Engineer: The binder covers a mostly helical surface, with neighbouring loops, on a Rhizobiaceae transcriptional regulator containing an XRE-family helix-turn-helix domain.

The target is: MTRPDHHPEITSHMASFIRDRRKALGLSLDDVANRMGSSKAHIWELENGRSKNPTLWMILGLCEALQCSLNALIGKDVSQPLFTESEMALIDAHRKIFGGPSQ

The starting minibinder is: PSPKVLAMFEGQSGERQRNLHILAEIMEEVMKAAGLSEEQQEKISMEMVKFAIDEDLTLDDFADAFIKRVAEAAAAN

Folding the sequences together gives this model.
Amino acid sequence: MTRPDHHPEITSHMASFIRDRRKALGLSLDDVANRMGSSKAHIWELENGRSKNPTLWMILGLCEALQCSLNALIGKDVSQPLFTESEMALIDAHRKIFGGPSQ
Amino acid sequence: PSPKVLAMFEGQSGERQRNLHILAEIMEEVMKAAGLSEEQQEKISMEMVKFAIDEDLTLDDFADAFIKRVAEAAAAN
């Protein structure tokens, strides 16, 4: 049983981005799967919003395979908080949350 | 990444080592922007790389653990 989707807007954005970026690069589902050591079925699930809690490894592999930053993949601005407001109050001087500009 | 962090990549597949380099760069940018010392950055990087290797974490769980550690380190400064 998978965990509930804590970020359905990210899931939806990522699905659309993966599909559009893959097609822009001229890659098949198999091409992306092979680049990241995954399966065609997993890539299909991601593109269709059926993979709701991707692993860190899957996310990093997608960044490499699709030649994109983490920020682009998840649709987050570096100024957006990743977590609770209290956790962010101490580091708010960053506008950079988890996805940093070095991507 | 520091030599200690790089040593942790050894034994991982070539693909995973490339992914760990990507991860280390992302973490270092966040920690540098948070004003953490080199020592704090190395410690957190080692803990988080160990998590990534040992645990099959979701992006959310990893990010929560990382940001909490960064916030705690920044508060200690």

Analyst: Every shift in binding described here, like every structure, is a computed prediction that no experiment has checked. Each variant carries a binder mutation and is compared with the template, the best design so far, which changes only when a variant beats it.

Engineer: Binder Arg16, in helix 2, rests against target Trp57. What does arginine 16 to lysine do?

Analyst: The variant is predicted to bind more weakly. Its placement is uncertain, but since lysine keeps the charge, arginine's flat guanidinium group may be what suits the tryptophan ring.

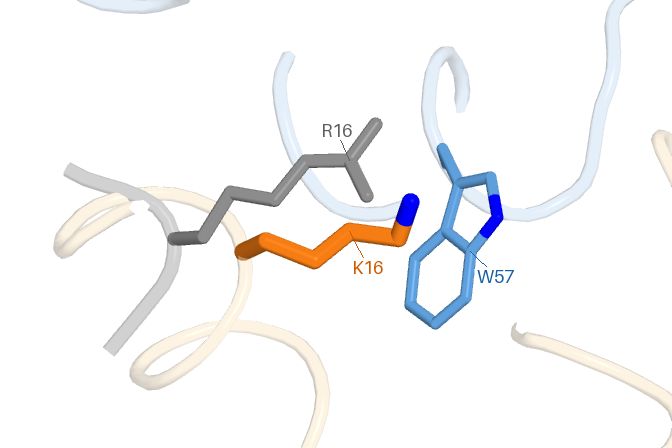
Arginine 16 to lysine beside target Trp57, with the old side chain gray, the new one orange and target residues blue. These views use one predicted model apiece and draw its polar contacts as dashes; the text goes by what most predictions agree on, which may be fewer bonds.

Engineer: Binder Arg18 forms a salt bridge with target Glu64. What about arginine 18 to tyrosine?

Analyst: The modelled interface deteriorates sharply. No reliable arrangement emerges, though losing the charge pair is a plausible cause.

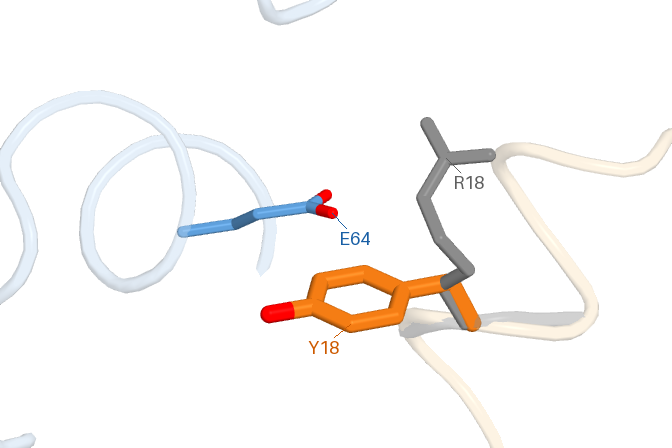
Arginine 18 to tyrosine, laid onto the template's pose, near target Glu64.

Engineer: And valine 30 to tryptophan, where the valine only grazes target His94 and Ile97?

Analyst: Predicted binding is about the same. The binder shifts, and the ring merely brushes target Asn71, Gln80, Leu82 and Phe83, apparently finding no snug fit.

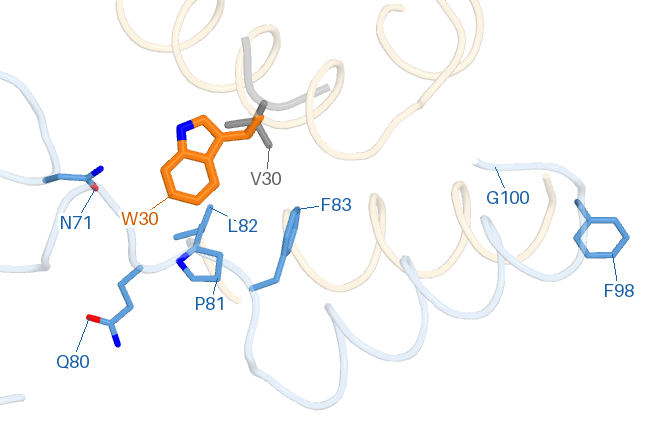
Valine 30 to tryptophan, with target residues including Asn71, Gln80, Leu82 and Phe83.

Engineer: Binder Leu57, in a loop, shares a backbone hydrogen bond with target Leu56. How does leucine 57 to tryptophan fare?

Analyst: The modelled interface holds level. The binder moves and loses packing on target Asn53 and Phe83, but the backbone bond survives, which may explain the tolerance.

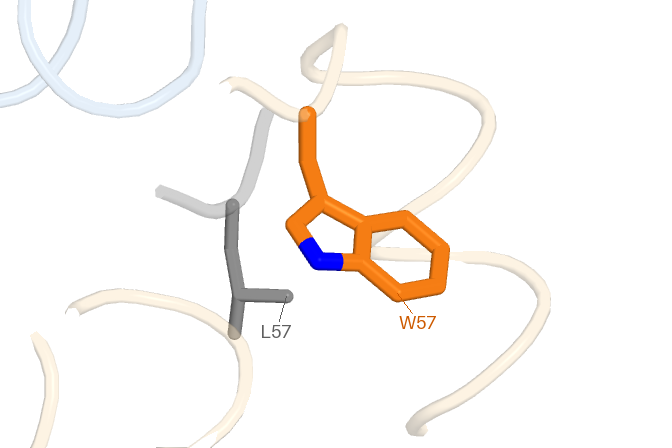
Leucine 57 to tryptophan, with no target residue close enough to draw.

Engineer: In helix 4, binder Asp64 touches target Phe83 and sits near the like-charged Glu87. What about aspartate 64 to proline?

Analyst: Weaker binding is predicted. Proline meets target Glu87, but binder Leu59 loses its backbone hydrogen bond to target Pro54. Helix distortion probably outweighs any relief from repulsion.

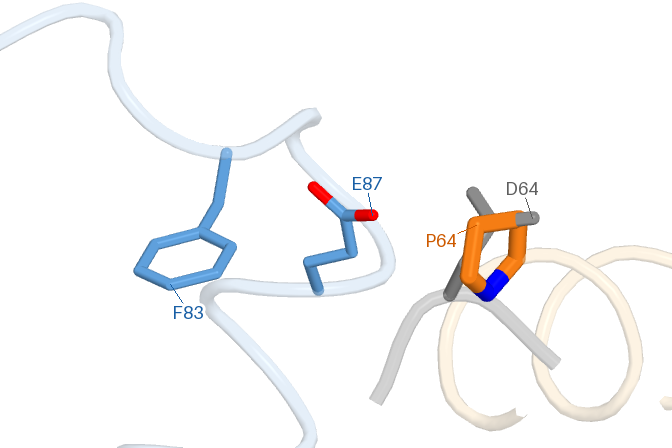
Aspartate 64 to proline beside target Phe83 and Glu87.

Engineer: Binder Ala34, in helix 2, has no lasting target contact. What follows from alanine 34 to valine?

Analyst: The modelled interface deteriorates. Valine finds no partner either, and the binder shifts, bringing its Asp60 against target His6. These contacts don't explain the loss.

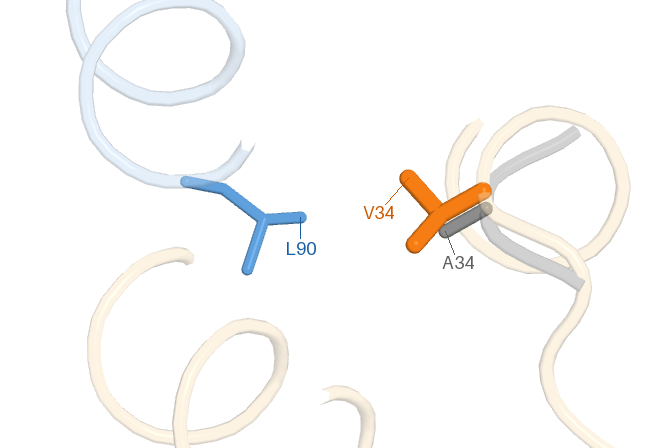
Alanine 34 to valine near target Leu90, with the old binder laid onto the new pose.

Engineer: Its neighbour Ala33 also lacks a steady partner. And alanine 33 to glutamine?

Analyst: This variant is predicted to bind more weakly. Without a dependable pose, the cause stays unclear.

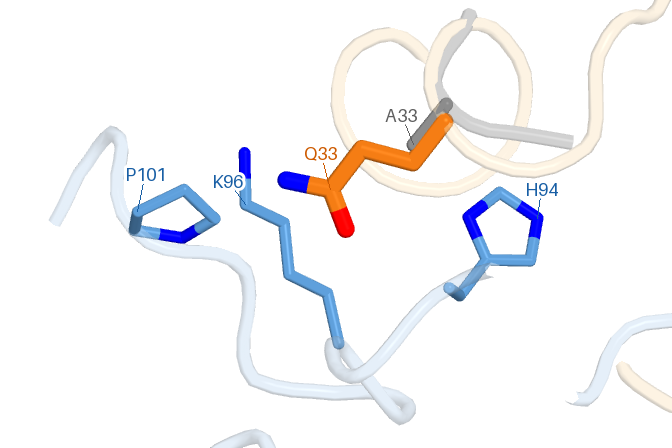
Alanine 33 to glutamine, laid onto the template's pose, near target His94, Lys96 and Pro101.

Engineer: What about arginine 16 to valine, at the contact with target Trp57?

Analyst: Much weaker binding is predicted. The binder cannot be placed with confidence, but valine is presumably too short to cover the ring as arginine does.

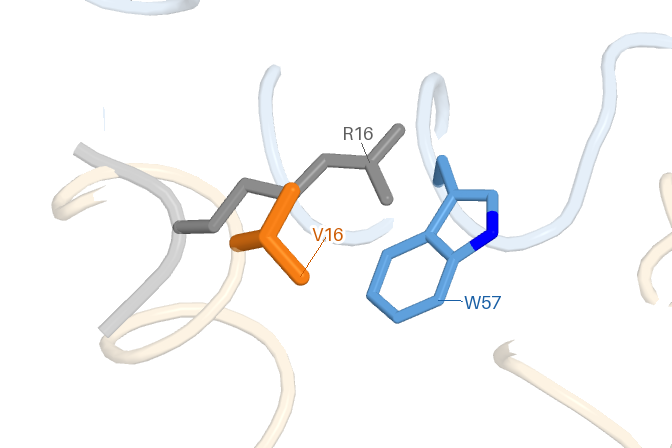
Arginine 16 to valine beside target Trp57.

Engineer: Binder Ile26, in helix 2, leans on target Leu70. What does isoleucine 26 to tyrosine do?

Analyst: The modelled interface improves greatly, and this becomes the template. Tyrosine keeps target Leu70 and adds Asn71 and Ile74. As the pose adjusts, binder Ile22 reaches target Cys63, while binder Ala63 leaves target Phe83. The larger ring likely fills a mostly nonpolar patch that isoleucine only partly covers.

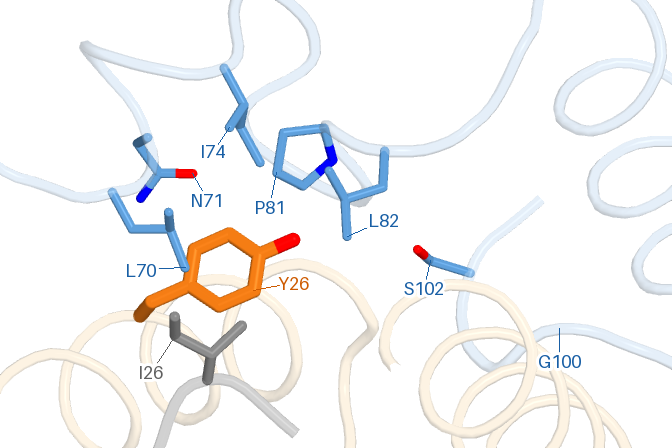
Isoleucine 26 to tyrosine, with target residues including Leu70, Asn71 and Ile74.

Engineer: On this template, binder Arg18 still pairs with target Glu64. How does arginine 18 to tyrosine fare here?

Analyst: It is predicted to bind far more weakly. Tyrosine touches target Glu64 without a salt bridge, and in the shifted pose binder Ile22 loses that glutamate, although binder Tyr26 gains target Leu82. Packing seems a poor substitute for the charge pair.

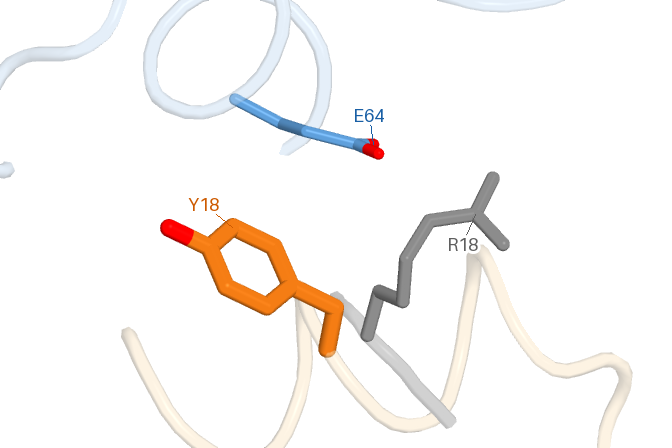
Arginine 18 to tyrosine beside target Glu64.

Engineer: And alanine 34 to tryptophan, where the alanine still has no steady contact?

Analyst: Predicted binding hardly changes. Tryptophan lies against target Pro81, Met88 and Ile91, while binder Glu29 gains target Val78 and binder Asp60 gains target His6. Extra contacts need not bring a better design.

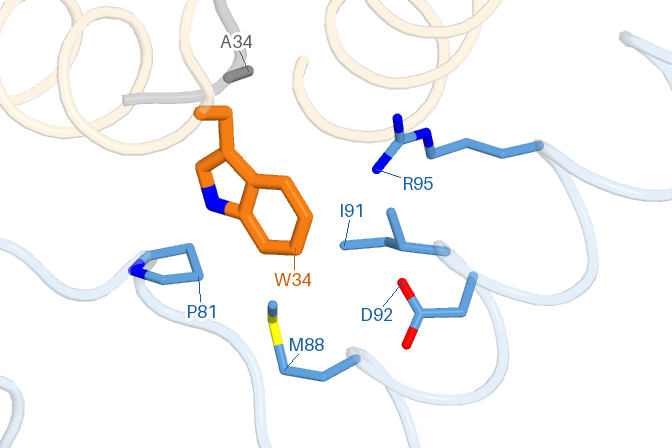
Alanine 34 to tryptophan, with target residues including Pro81, Met88 and Ile91.

Engineer: Binder Glu15, in helix 2, just skims target Met36. What about glutamate 15 to lysine?

Analyst: The modelled interface is about as good as before. Lysine touches target Met36, hydrogen bonds to its backbone and forms a salt bridge with target Glu64, while binder Val30 meets target Val78. Perhaps the bridge adds little because binder Arg18 already serves that glutamate.

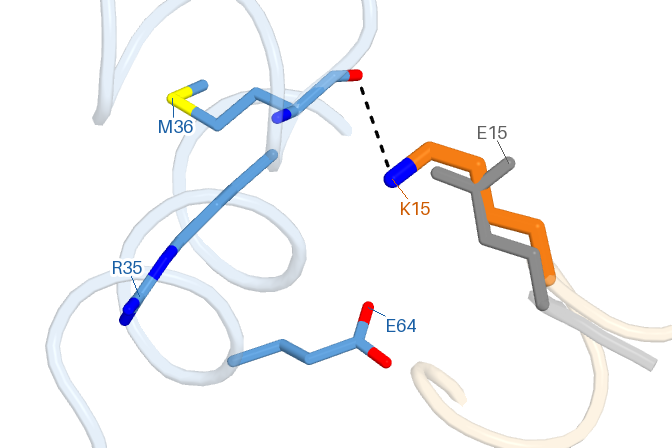
Glutamate 15 to lysine near target Arg35, Met36 and Glu64.

Engineer: Binder Arg16 still lies on target Trp57. What does arginine 16 to valine do in this template?

Analyst: The modelled interface deteriorates severely. The binder shifts, and valine touches target Glu64 instead, again suggesting that the arginine's contact with the tryptophan matters.

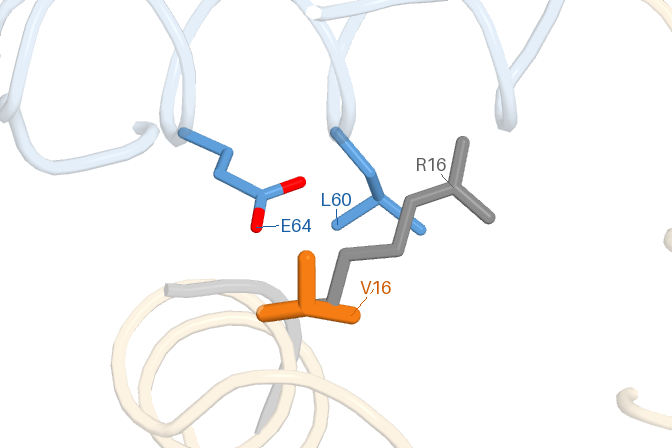
Arginine 16 to valine near target Leu60 and Glu64, with the old binder laid onto the new pose.

Engineer: Binder Ala75, in helix 4, touches target His94. And alanine 75 to lysine?

Analyst: Expected binding stays similar. Lysine meets target Leu90 and the backbone of binder Ala33 hydrogen bonds to target Arg95, but binder Leu59 loses target Ile59. The changes may cancel.

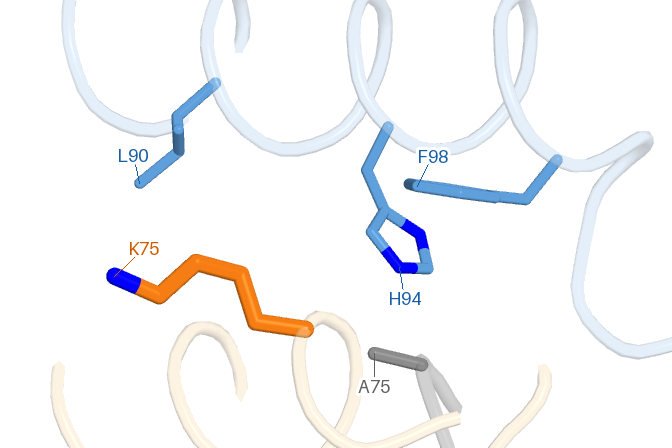
Alanine 75 to lysine near target Leu90, His94 and Phe98.

Engineer: Binder Asp60, early in helix 4, has no consistent partner. What comes of aspartate 60 to phenylalanine?

Analyst: The variant is predicted to bind more tightly and becomes the template, keeping Tyr26. The ring settles against target His7 and Ile10, binder Leu59 gains target Met14, and binder Val70 gains target Phe83. Phenylalanine probably buries surface that a short, charged side chain cannot.

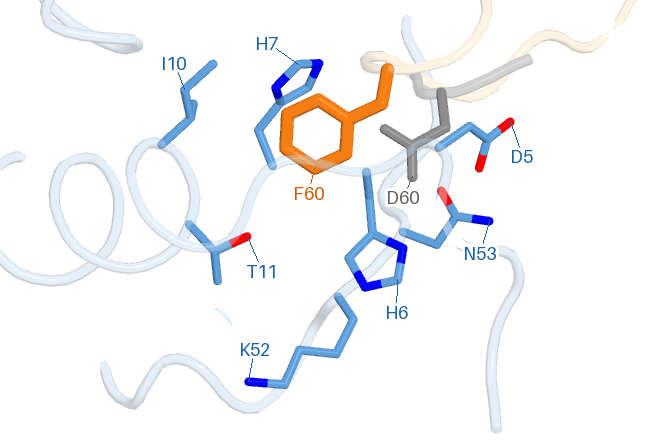
Aspartate 60 to phenylalanine, with target residues including His7, Ile10 and Asn53.

Engineer: Binder Ile67 sits against target Phe83 and Glu87. What about isoleucine 67 to glycine?

Analyst: There is little predicted difference. Glycine scarcely reaches target Phe83, and binder Asp61 loses its salt bridge to target Arg3. The shifted pose may compensate by bringing binder Ala33 to target Ser79 and binder Phe60 to target Asn53.

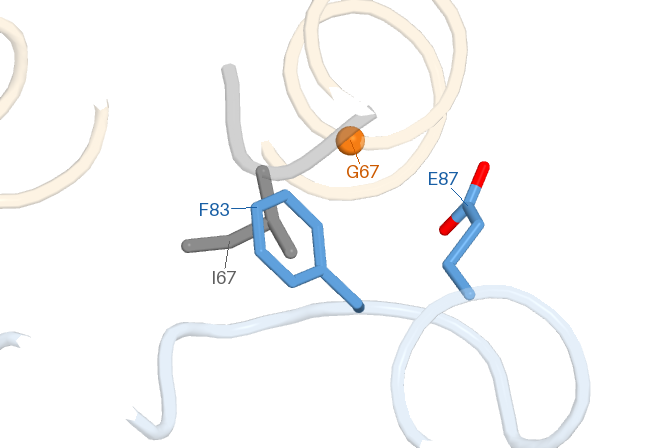
Isoleucine 67 to glycine beside target Phe83 and Glu87.

Engineer: And aspartate 61 to serine, at that salt bridge with target Arg3?

Analyst: Modelled binding is essentially unchanged. Serine makes no stable target contact, so the bridge seems dispensable, perhaps because water competes for those charges.

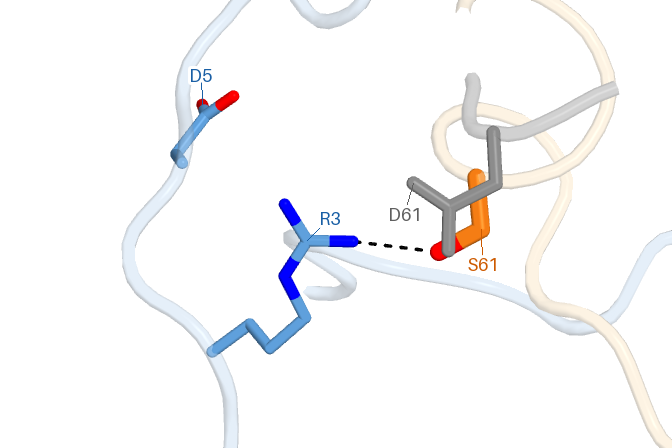
Aspartate 61 to serine near target Arg3 and Asp5.

Engineer: With binder Phe60 present, what does arginine 18 to tyrosine do at the salt bridge to target Glu64?

Analyst: It is predicted to bind more weakly. Tyrosine retains the packing but loses the bridge, and binder Glu15 now lies near target Glu64, possibly adding repulsion.

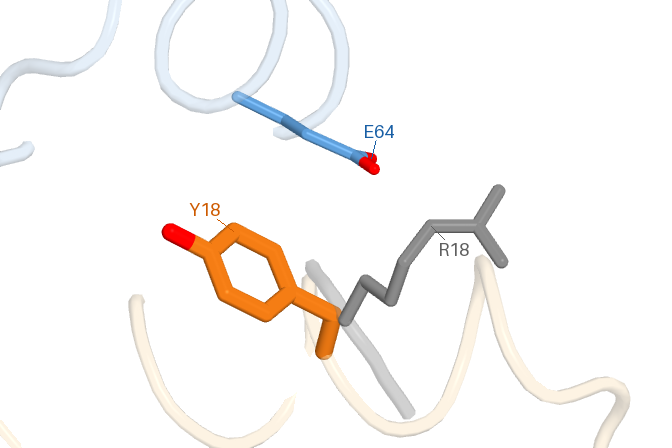
Arginine 18 to tyrosine next to target Glu64.

Engineer: Binder Ala63, in helix 4, has no steady contact in this template. What about alanine 63 to leucine?

Analyst: The modelled interface improves, and the mutation is kept. Leucine reaches target Ile74, which binder Tyr26 also touches, so it likely extends the same hydrophobic cluster.

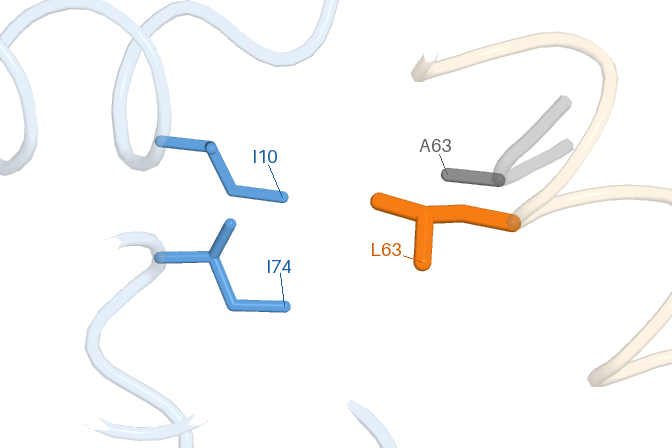
Alanine 63 to leucine near target Ile10 and Ile74.

Engineer: Which design comes out best overall?

Analyst: The one combining isoleucine 26 to tyrosine, aspartate 60 to phenylalanine and alanine 63 to leucine. It is predicted to bind far more tightly than the start, with a confidently modelled interface.

Its sequence is: PSPKVLAMFEGQSGERQRNLHILAEYMEEVMKAAGLSEEQQEKISMEMVKFAIDEDLTLFDFLDAFIKRVAEAAAAN

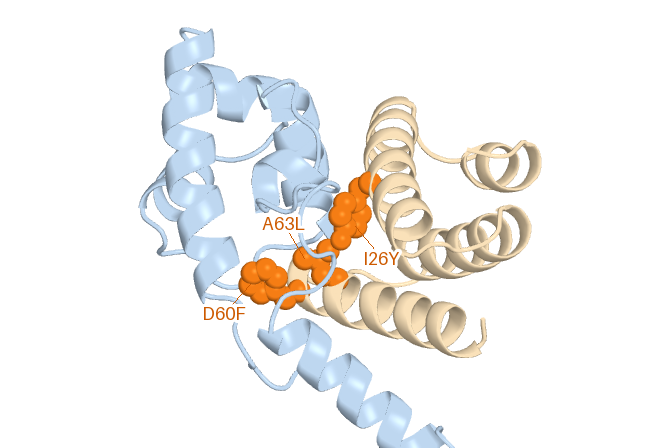
The whole final complex, with the target pale blue, the binder pale orange and side chains that differ from the start as orange spheres.

Engineer: So what does this target want from a binder?

Analyst: The predictions favor large aromatic or nonpolar side chains at particular binder positions: tyrosine at 26 against target Leu70, Asn71 and Ile74, phenylalanine at 60 against target His7 and Ile10, and leucine at 63 against target Ile74. They also favor keeping binder Arg16 on target Trp57 and binder Arg18 paired with target Glu64. The backbone hydrogen bonds from binder Leu57 and Leu59 to target Leu56 and Pro54 look worth preserving too.

On the binder, they disfavor lysine or valine at 16, tyrosine at 18, proline at 64, glutamine at 33 and valine at 34. Tryptophan at 30, 34 or 57 and lysine at 15 or 75 bring no clear predicted gain, so added bulk or charge appears to help only where the target has a suitable place for it.